User: The target is a polymerase nucleotidyl transferase domain-containing protein from Bacteroidota.

Target sequence: MTQNQNMNNIIISTLKEFHPERIGIFGSYAREENTHESDLDILVRFKDGITLLQLIDLENQLSEKLGVKVDLVTEGALTNKKLRKYIQKDLKIIFG

Starting minibinder sequence: SEEDAAEDARLEAQLPPEALPLFAELRRYFGPADIRALKRSALASAPAFERLARQMLRKFRKIGYGHTAREIRAIDRAFRQTLAVARREDIGNQ

Backbone model:
Amino acid sequence: MTQNQNMNNIIISTLKEFHPERIGIFGSYAREENTHESDLDILVRFKDGITLLQLIDLENQLSEKLGVKVDLVTEGALTNKKLRKYIQKDLKIIFG
Amino acid sequence: SEEDAAEDARLEAQLPPEALPLFAELRRYFGPADIRALKRSALASAPAFERLARQMLRKFRKIGYGHTAREIRAIDRAFRQTLAVARREDIGNQ
Repeated sequence: MTQNQNMNNIIISTLKEFHPERIGIFGSYAREENTHESDLDILVRFKDGITLLQLIDLENQLSEKLGVKVDLVTEGALTNKKLRKYIQKDLKIIFG
Repeated sequence: SEEDAAEDARLEAQLPPEALPLFAELRRYFGPADIRALKRSALASAPAFERLARQMLRKFRKIGYGHTAREIRAIDRAFRQTLAVARREDIGNQ
């Protein structure tokens, strides 16, 4: 099992509590341009929605488990369609 | 819910009157659960409020990037004003 597969499995298992419909990685990690200082950018769509507090808690859990700073973004919070399309150009789907 | 409304009333009764219109302004941008969390953090301490507000503002900037600059400035201003109120209360709590 590769390190990317292990990372993806940790992301999926941690987020499953809130019933994600889709999970993807974007940004420098998706472009394979990440450094040790890079954020791990994750886009998720939750079936039933999530509060900002729950999102921050999940983000902290992921950061702790993965040893990198995680930036967790929900599709429901993206109101800017142009930004959404920009993210989707890099997006690598890991679940859904 | 009735439990959420009761908590809202309790939190507002404990907050300085000067903070109430600032939370009303923030409510334009955040859901009720997030506003309750911000209110609880302000009652706990000025540093607690600052940490939570910074996390929330960072998420808003990430999500609303490029099209909500005016909103981001308004939120940031409201957070700074609320933090100033919270700091006065922490200093005056002795």

All structures and binding changes discussed here are computed predictions, with no measurement to confirm them.

What does M56T, in the binder's helix 4, do in the first trial?

Model: M56T is predicted to improve binding. The methionine rests against target L52, while the threonine only grazes target L52 and I56. These contacts do not explain the gain, though a compact side chain may fit more easily here. This variant becomes the parent, the best design so far, on which the next replacement is made.

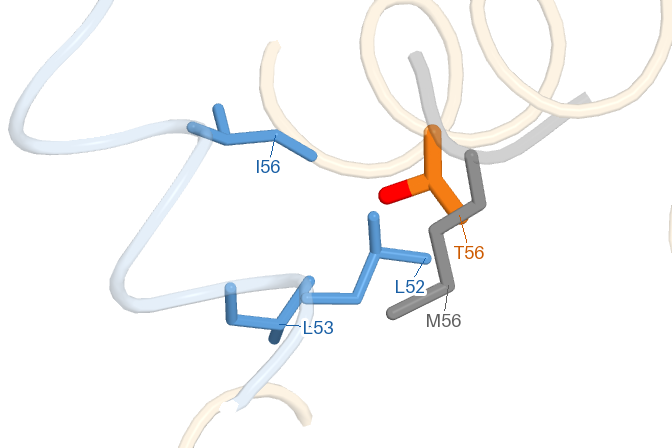
M56T is shown with the old side chain in gray, the new one in orange, and target L52, L53 and I56 in blue. Dashes in these pictures mark polar contacts in a single prediction; the text follows the consensus of the predictions, so the two can differ.

User: What about D34T, in helix 3?

Model: D34T is computed to be unfavorable, so the parent stays. Binder D34 hydrogen bonds to target T51 and to the backbone of target L52 and L53. The variant has no reliable pose, but a shorter, uncharged threonine plausibly cannot reproduce those bonds.

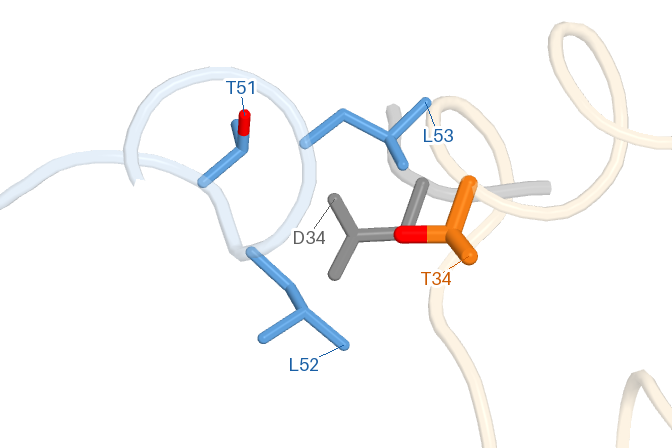
D34T is shown with target T51, L52 and L53.

User: How does L52Q, in the binder's helix 4, fare?

Model: The variant is expected to be a much weaker binder and is set aside. Binder L52 lies against target L53 in the parent. The variant cannot be placed with confidence, so it is only an inference that a polar amide suits this hydrophobic contact poorly.

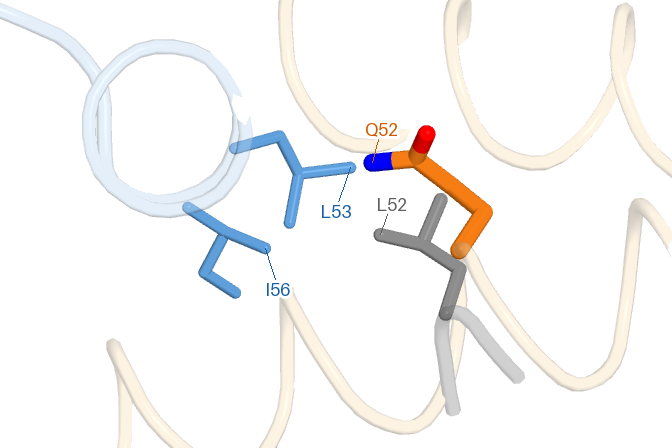
L52Q is laid onto the parent's pose, beside target L53 and I56.

User: And I63Y, farther along helix 4?

Model: I63Y is predicted to improve binding greatly. Isoleucine touches only target V73. Tyrosine keeps that contact, extends to target D71, L78 and L83, and hydrogen bonds to D71. Its broad ring and polar hydroxyl seem to suit this mixed surface, outweighing a lost salt bridge between binder K62 and target D41. The parent now carries M56T/I63Y.

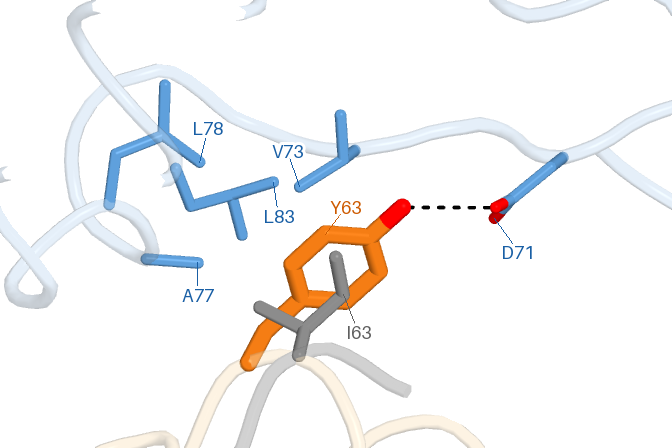
I63Y is shown among target D71, V73, A77, L78 and L83.

User: What happens with L52A/T56Y/K59W/F60W, all in helix 4?

Model: This set is computed to be strongly unfavorable and is dropped. In the parent, binder K59 forms salt bridges with target E59 and D71 and hydrogen bonds to the target L72 backbone, while binder L52 and F60 touch target L53 and L52, respectively. No dependable pose emerges. Losing the charge and crowding in large rings could both hurt, but neither effect is isolated.

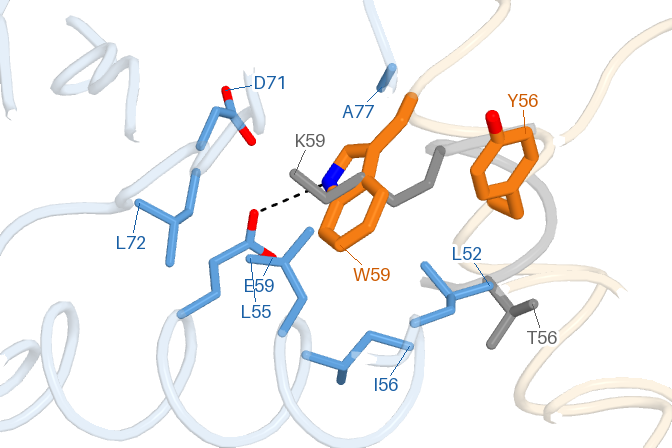
K59W and T56Y are shown with target residues including L52, I56, E59, D71 and L72.

User: What about D34P/A37V/L38F/Y63F, spanning helices 3 and 4?

Model: It is predicted to impair binding severely, leaving the parent unchanged. Binder D34, A37 and L38 all meet target L53 in the parent. Proline lacks the carboxylate that bonds to target T51, and phenylalanine at 63 lacks the hydroxyl that bonds to target D71. Either loss might matter, although the variant's placement is uncertain and no one replacement can be blamed.

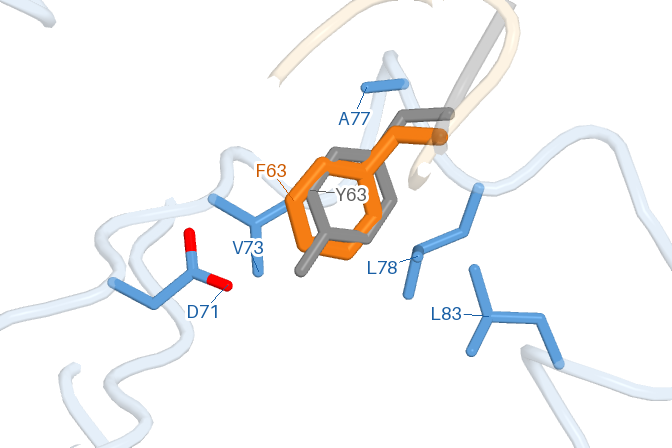
Y63F is shown with target D71, V73, A77, L78 and L83.

User: What does Q55I do in helix 4?

Model: Q55I is predicted to be harmful, so glutamine stays. Both side chains contact target I56, but only glutamine hydrogen bonds to target N60, which may explain the difference. Elsewhere, binder D34, L38 and K59 lose packing against target T51, L53 and L52, respectively. Binder T56 gains contact with target L52, and binder Y65 gains a backbone hydrogen bond with target A77, apparently without compensating.

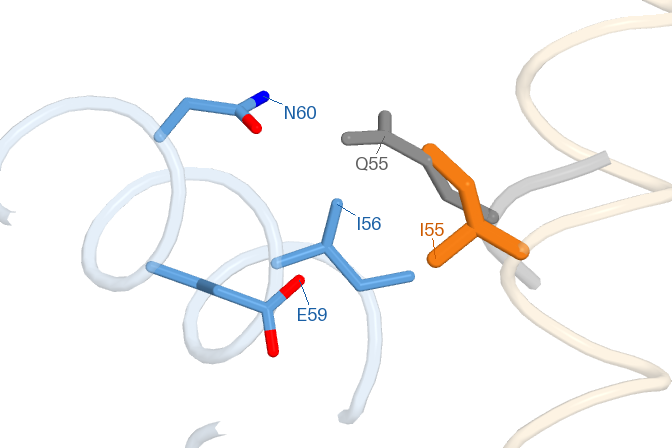
Q55I is shown beside target I56, E59 and N60.

User: And A37T, in helix 3?

Model: A37T is computed to be favorable and joins the parent. Alanine and threonine both sit against target L53, so no new partner explains the gain. The somewhat larger threonine may fill the space beside that leucine more closely.

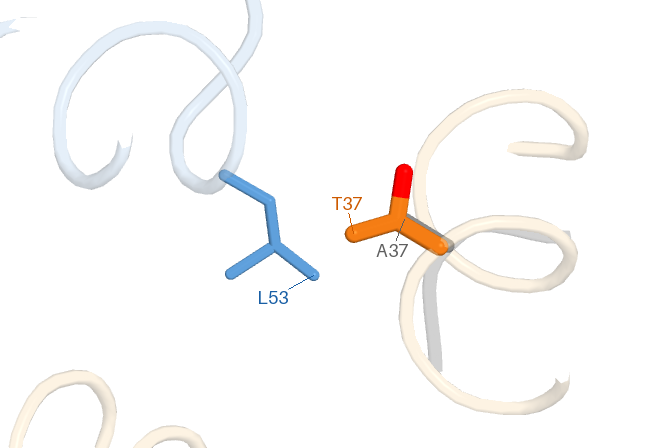
A37T is shown next to target L53.

User: How does D34L/L52F/K59R/K62L, in helices 3 and 4, compare?

Model: It is expected to be a far weaker binder and is not kept. The leucines cannot supply binder D34's hydrogen bonds to target T51 and L53, or binder K62's salt bridge to target D71. Arginine keeps the charge at binder position 59 but alters its geometry, and phenylalanine adds bulk beside target L53. Without a trustworthy pose, these remain possible causes.

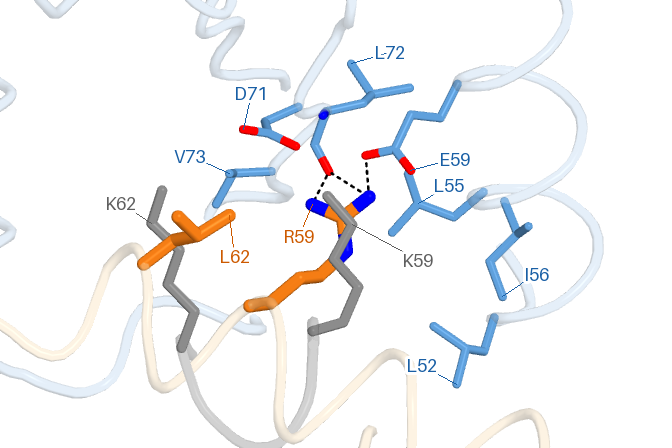
K59R and K62L are shown with target residues including E59, D71, L72 and V73.

User: What about D34G alone?

Model: D34G is predicted to be very harmful, and aspartate is retained. Glycine makes no persistent target contact, giving up both the packing and the hydrogen bonds with target T51 and L53. Binder K59 also loses contact with target I56. Glycine's flexibility may further loosen helix 3.

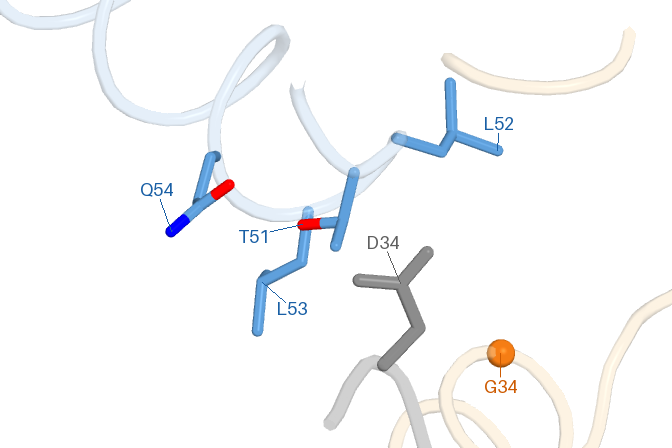
D34G is shown with target T51, L52, L53 and Q54.

User: What is the outcome for Q55H, in helix 4?

Model: Q55H is computed to be strongly unfavorable, so the parent stands. Histidine still touches target I56, but hydrogen bonds to target E59 instead of N60, and binder D34 loses its bond to the target L53 backbone. Together with Q55I, this suggests that reaching target N60 matters and that another polar partner is no substitute.

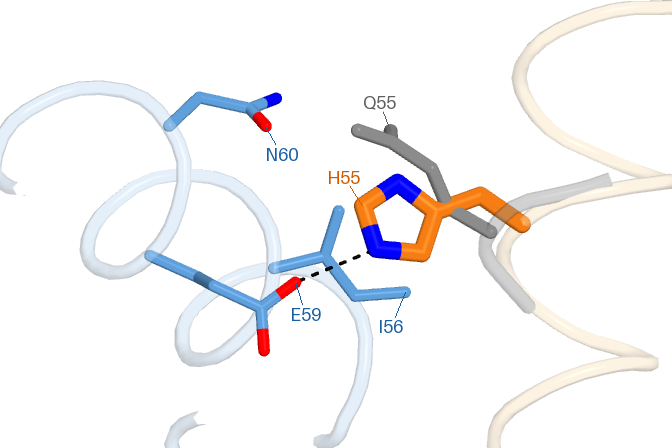
Q55H is shown beside target I56, E59 and N60.

User: And G31P/P47R/F60L/A78I, spread over a loop and helices 4 and 5?

Model: The combination is predicted to be helpful, and all four replacements enter the parent. In the loop, proline meets target T51, where glycine had no lasting contact. Binder L60 touches target L52 as the phenylalanine did, while positions 47 and 78 have no steady target partner before or after. Binder Y65 gains contact with target L55 and a hydrogen bond to the target T74 backbone, and binder R58 no longer sits near the like-charged target K69. Any of these may contribute, but the credit cannot be divided.

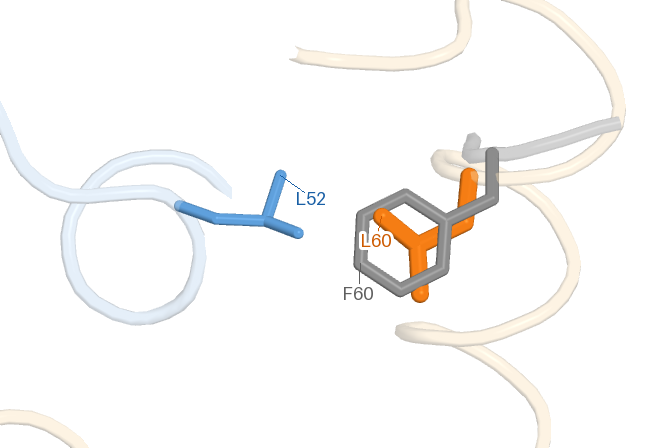
F60L is shown next to target L52.

User: What does P21E do in helix 2?

Model: P21E is predicted to be harmless, with binding about the same. Neither residue holds a contact with the target, which fits that result. The parent keeps its proline.

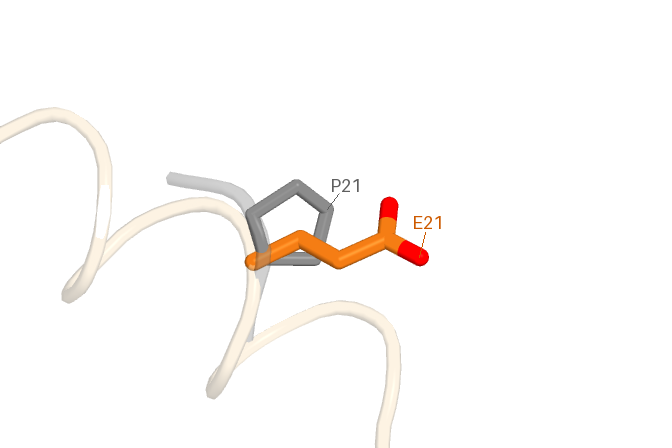
P21E is shown with no target residue near enough to draw.

User: How about D34N/L52V/K59R/K62Y, in helices 3 and 4?

Model: These replacements are predicted to impair binding greatly and are discarded. The modelled placement is unreliable, so any explanation is tentative. Asparagine removes the charge near target T51, valine shortens the reach toward target L53, arginine reshapes the group facing target E59 and D71, and tyrosine cannot form a salt bridge with that D71.

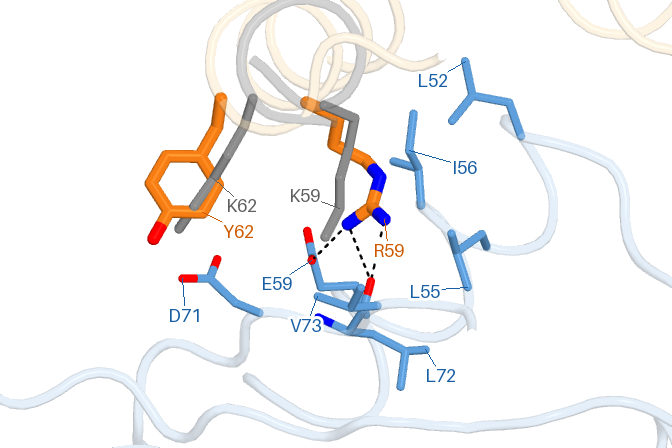
K59R and K62Y are shown with target residues including E59, D71, L72 and V73.

User: What about A19L/R27K/S41V/I75V, in helices 2, 3 and 5?

Model: This variant is expected to be a much weaker binder, so the parent remains. None of the original residues steadily touches the target, and the variant has no convincing pose, so contacts do not explain the result. A disturbance of the binder's own packing is one possibility.

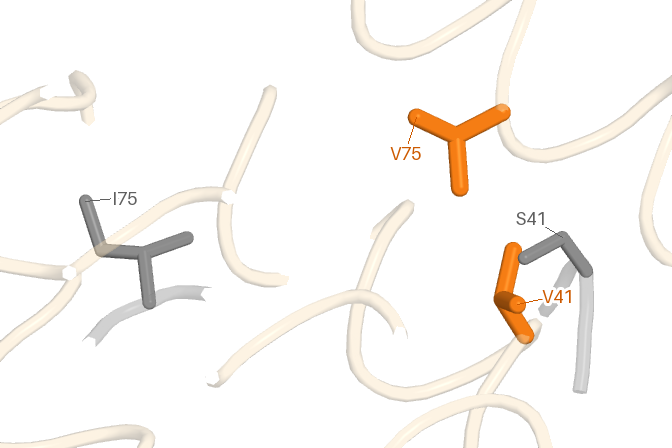
I75V and S41V are laid onto the parent's pose, with no target residue near enough to draw.

User: How does D34P fare by itself?

Model: D34P is computed to be highly unfavorable and is not adopted. Proline still rests on target T51 and L53 but hydrogen bonds to neither, suggesting that packing alone is insufficient here. Binder Y63 also loses contact with target L78, and binder Y65 loses its bond to the target T74 backbone.

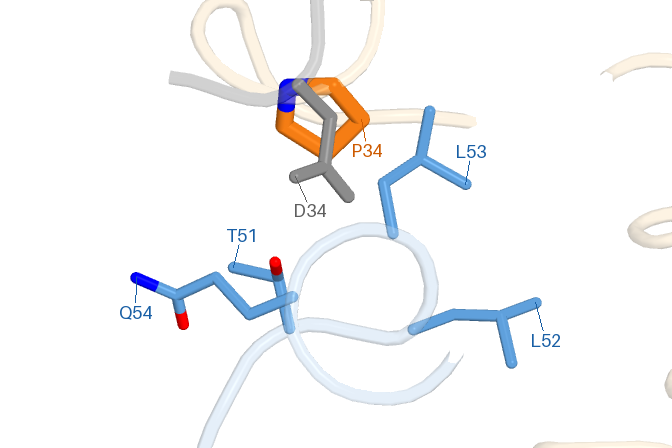
D34P is shown with target T51, L52, L53 and Q54.

User: And T56W, in helix 4?

Model: T56W is predicted to be very harmful, so threonine stays. Tryptophan keeps the contact with target L53 and adds target I56. However, binder D34 and L38 lose packing against target T51 and L53, respectively, and binder Y65 loses its bond to the target T74 backbone. The large ring may wedge the surfaces apart, consistent with threonine also being favored over methionine.

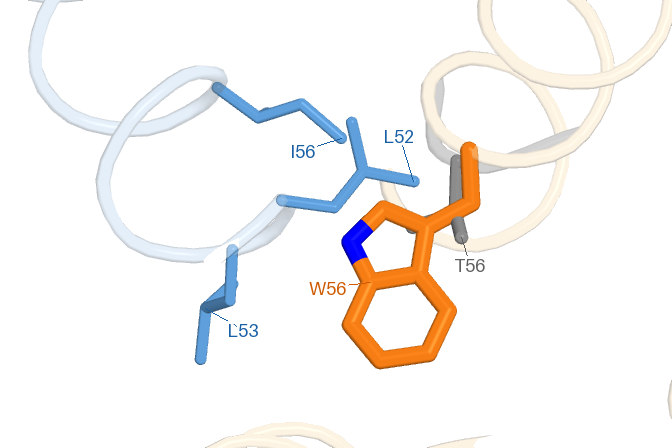
T56W is shown with target L52, L53 and I56.

User: Which design is best overall?

Model: The parent carrying G31P/A37T/P47R/M56T/F60L/I63Y/A78I ranks best, and it is expected to be a far stronger binder than the starting design.

Its sequence is: SEEDAAEDARLEAQLPPEALPLFAELRRYFPPADIRTLKRSALASARAFERLARQTLRKLRKYGYGHTAREIRAIDRIFRQTLAVARREDIGNQ

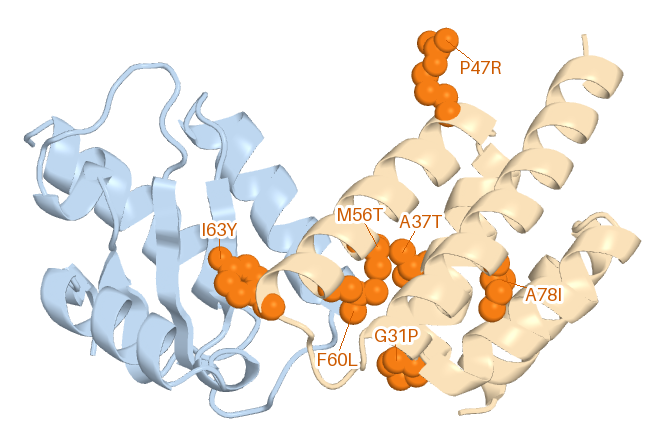
The whole final complex is shown with the target in pale blue, the binder in pale orange, and side chains that differ from the start as orange spheres.

User: What does this target want from a binder?

Model: The predictions favor modestly sized side chains around the target's hydrophobic L52 and L53, supplied by binder T37, L38, L52, T56 and L60. Aromatic bulk is favored at binder position 63, where tyrosine spans target V73, L78 and L83 and bonds to D71. Binder Y65 also covers target L52, L55 and A77 and bonds to T74, though no trial varies it.

Around this packing, the predictions favor specific polar partners: aspartate at binder 34 for target T51 and the L53 backbone, and glutamine at binder 55 for target N60. Lysines at binder 59 and 62 complement the acidic patch of target E59 and D71, although they are only ever replaced in combinations.

The predictions argue against giving up the hydrogen bonds of binder D34 or Q55, putting polar glutamine at binder 52, or placing a large side chain at binder 56, even one that adds contact.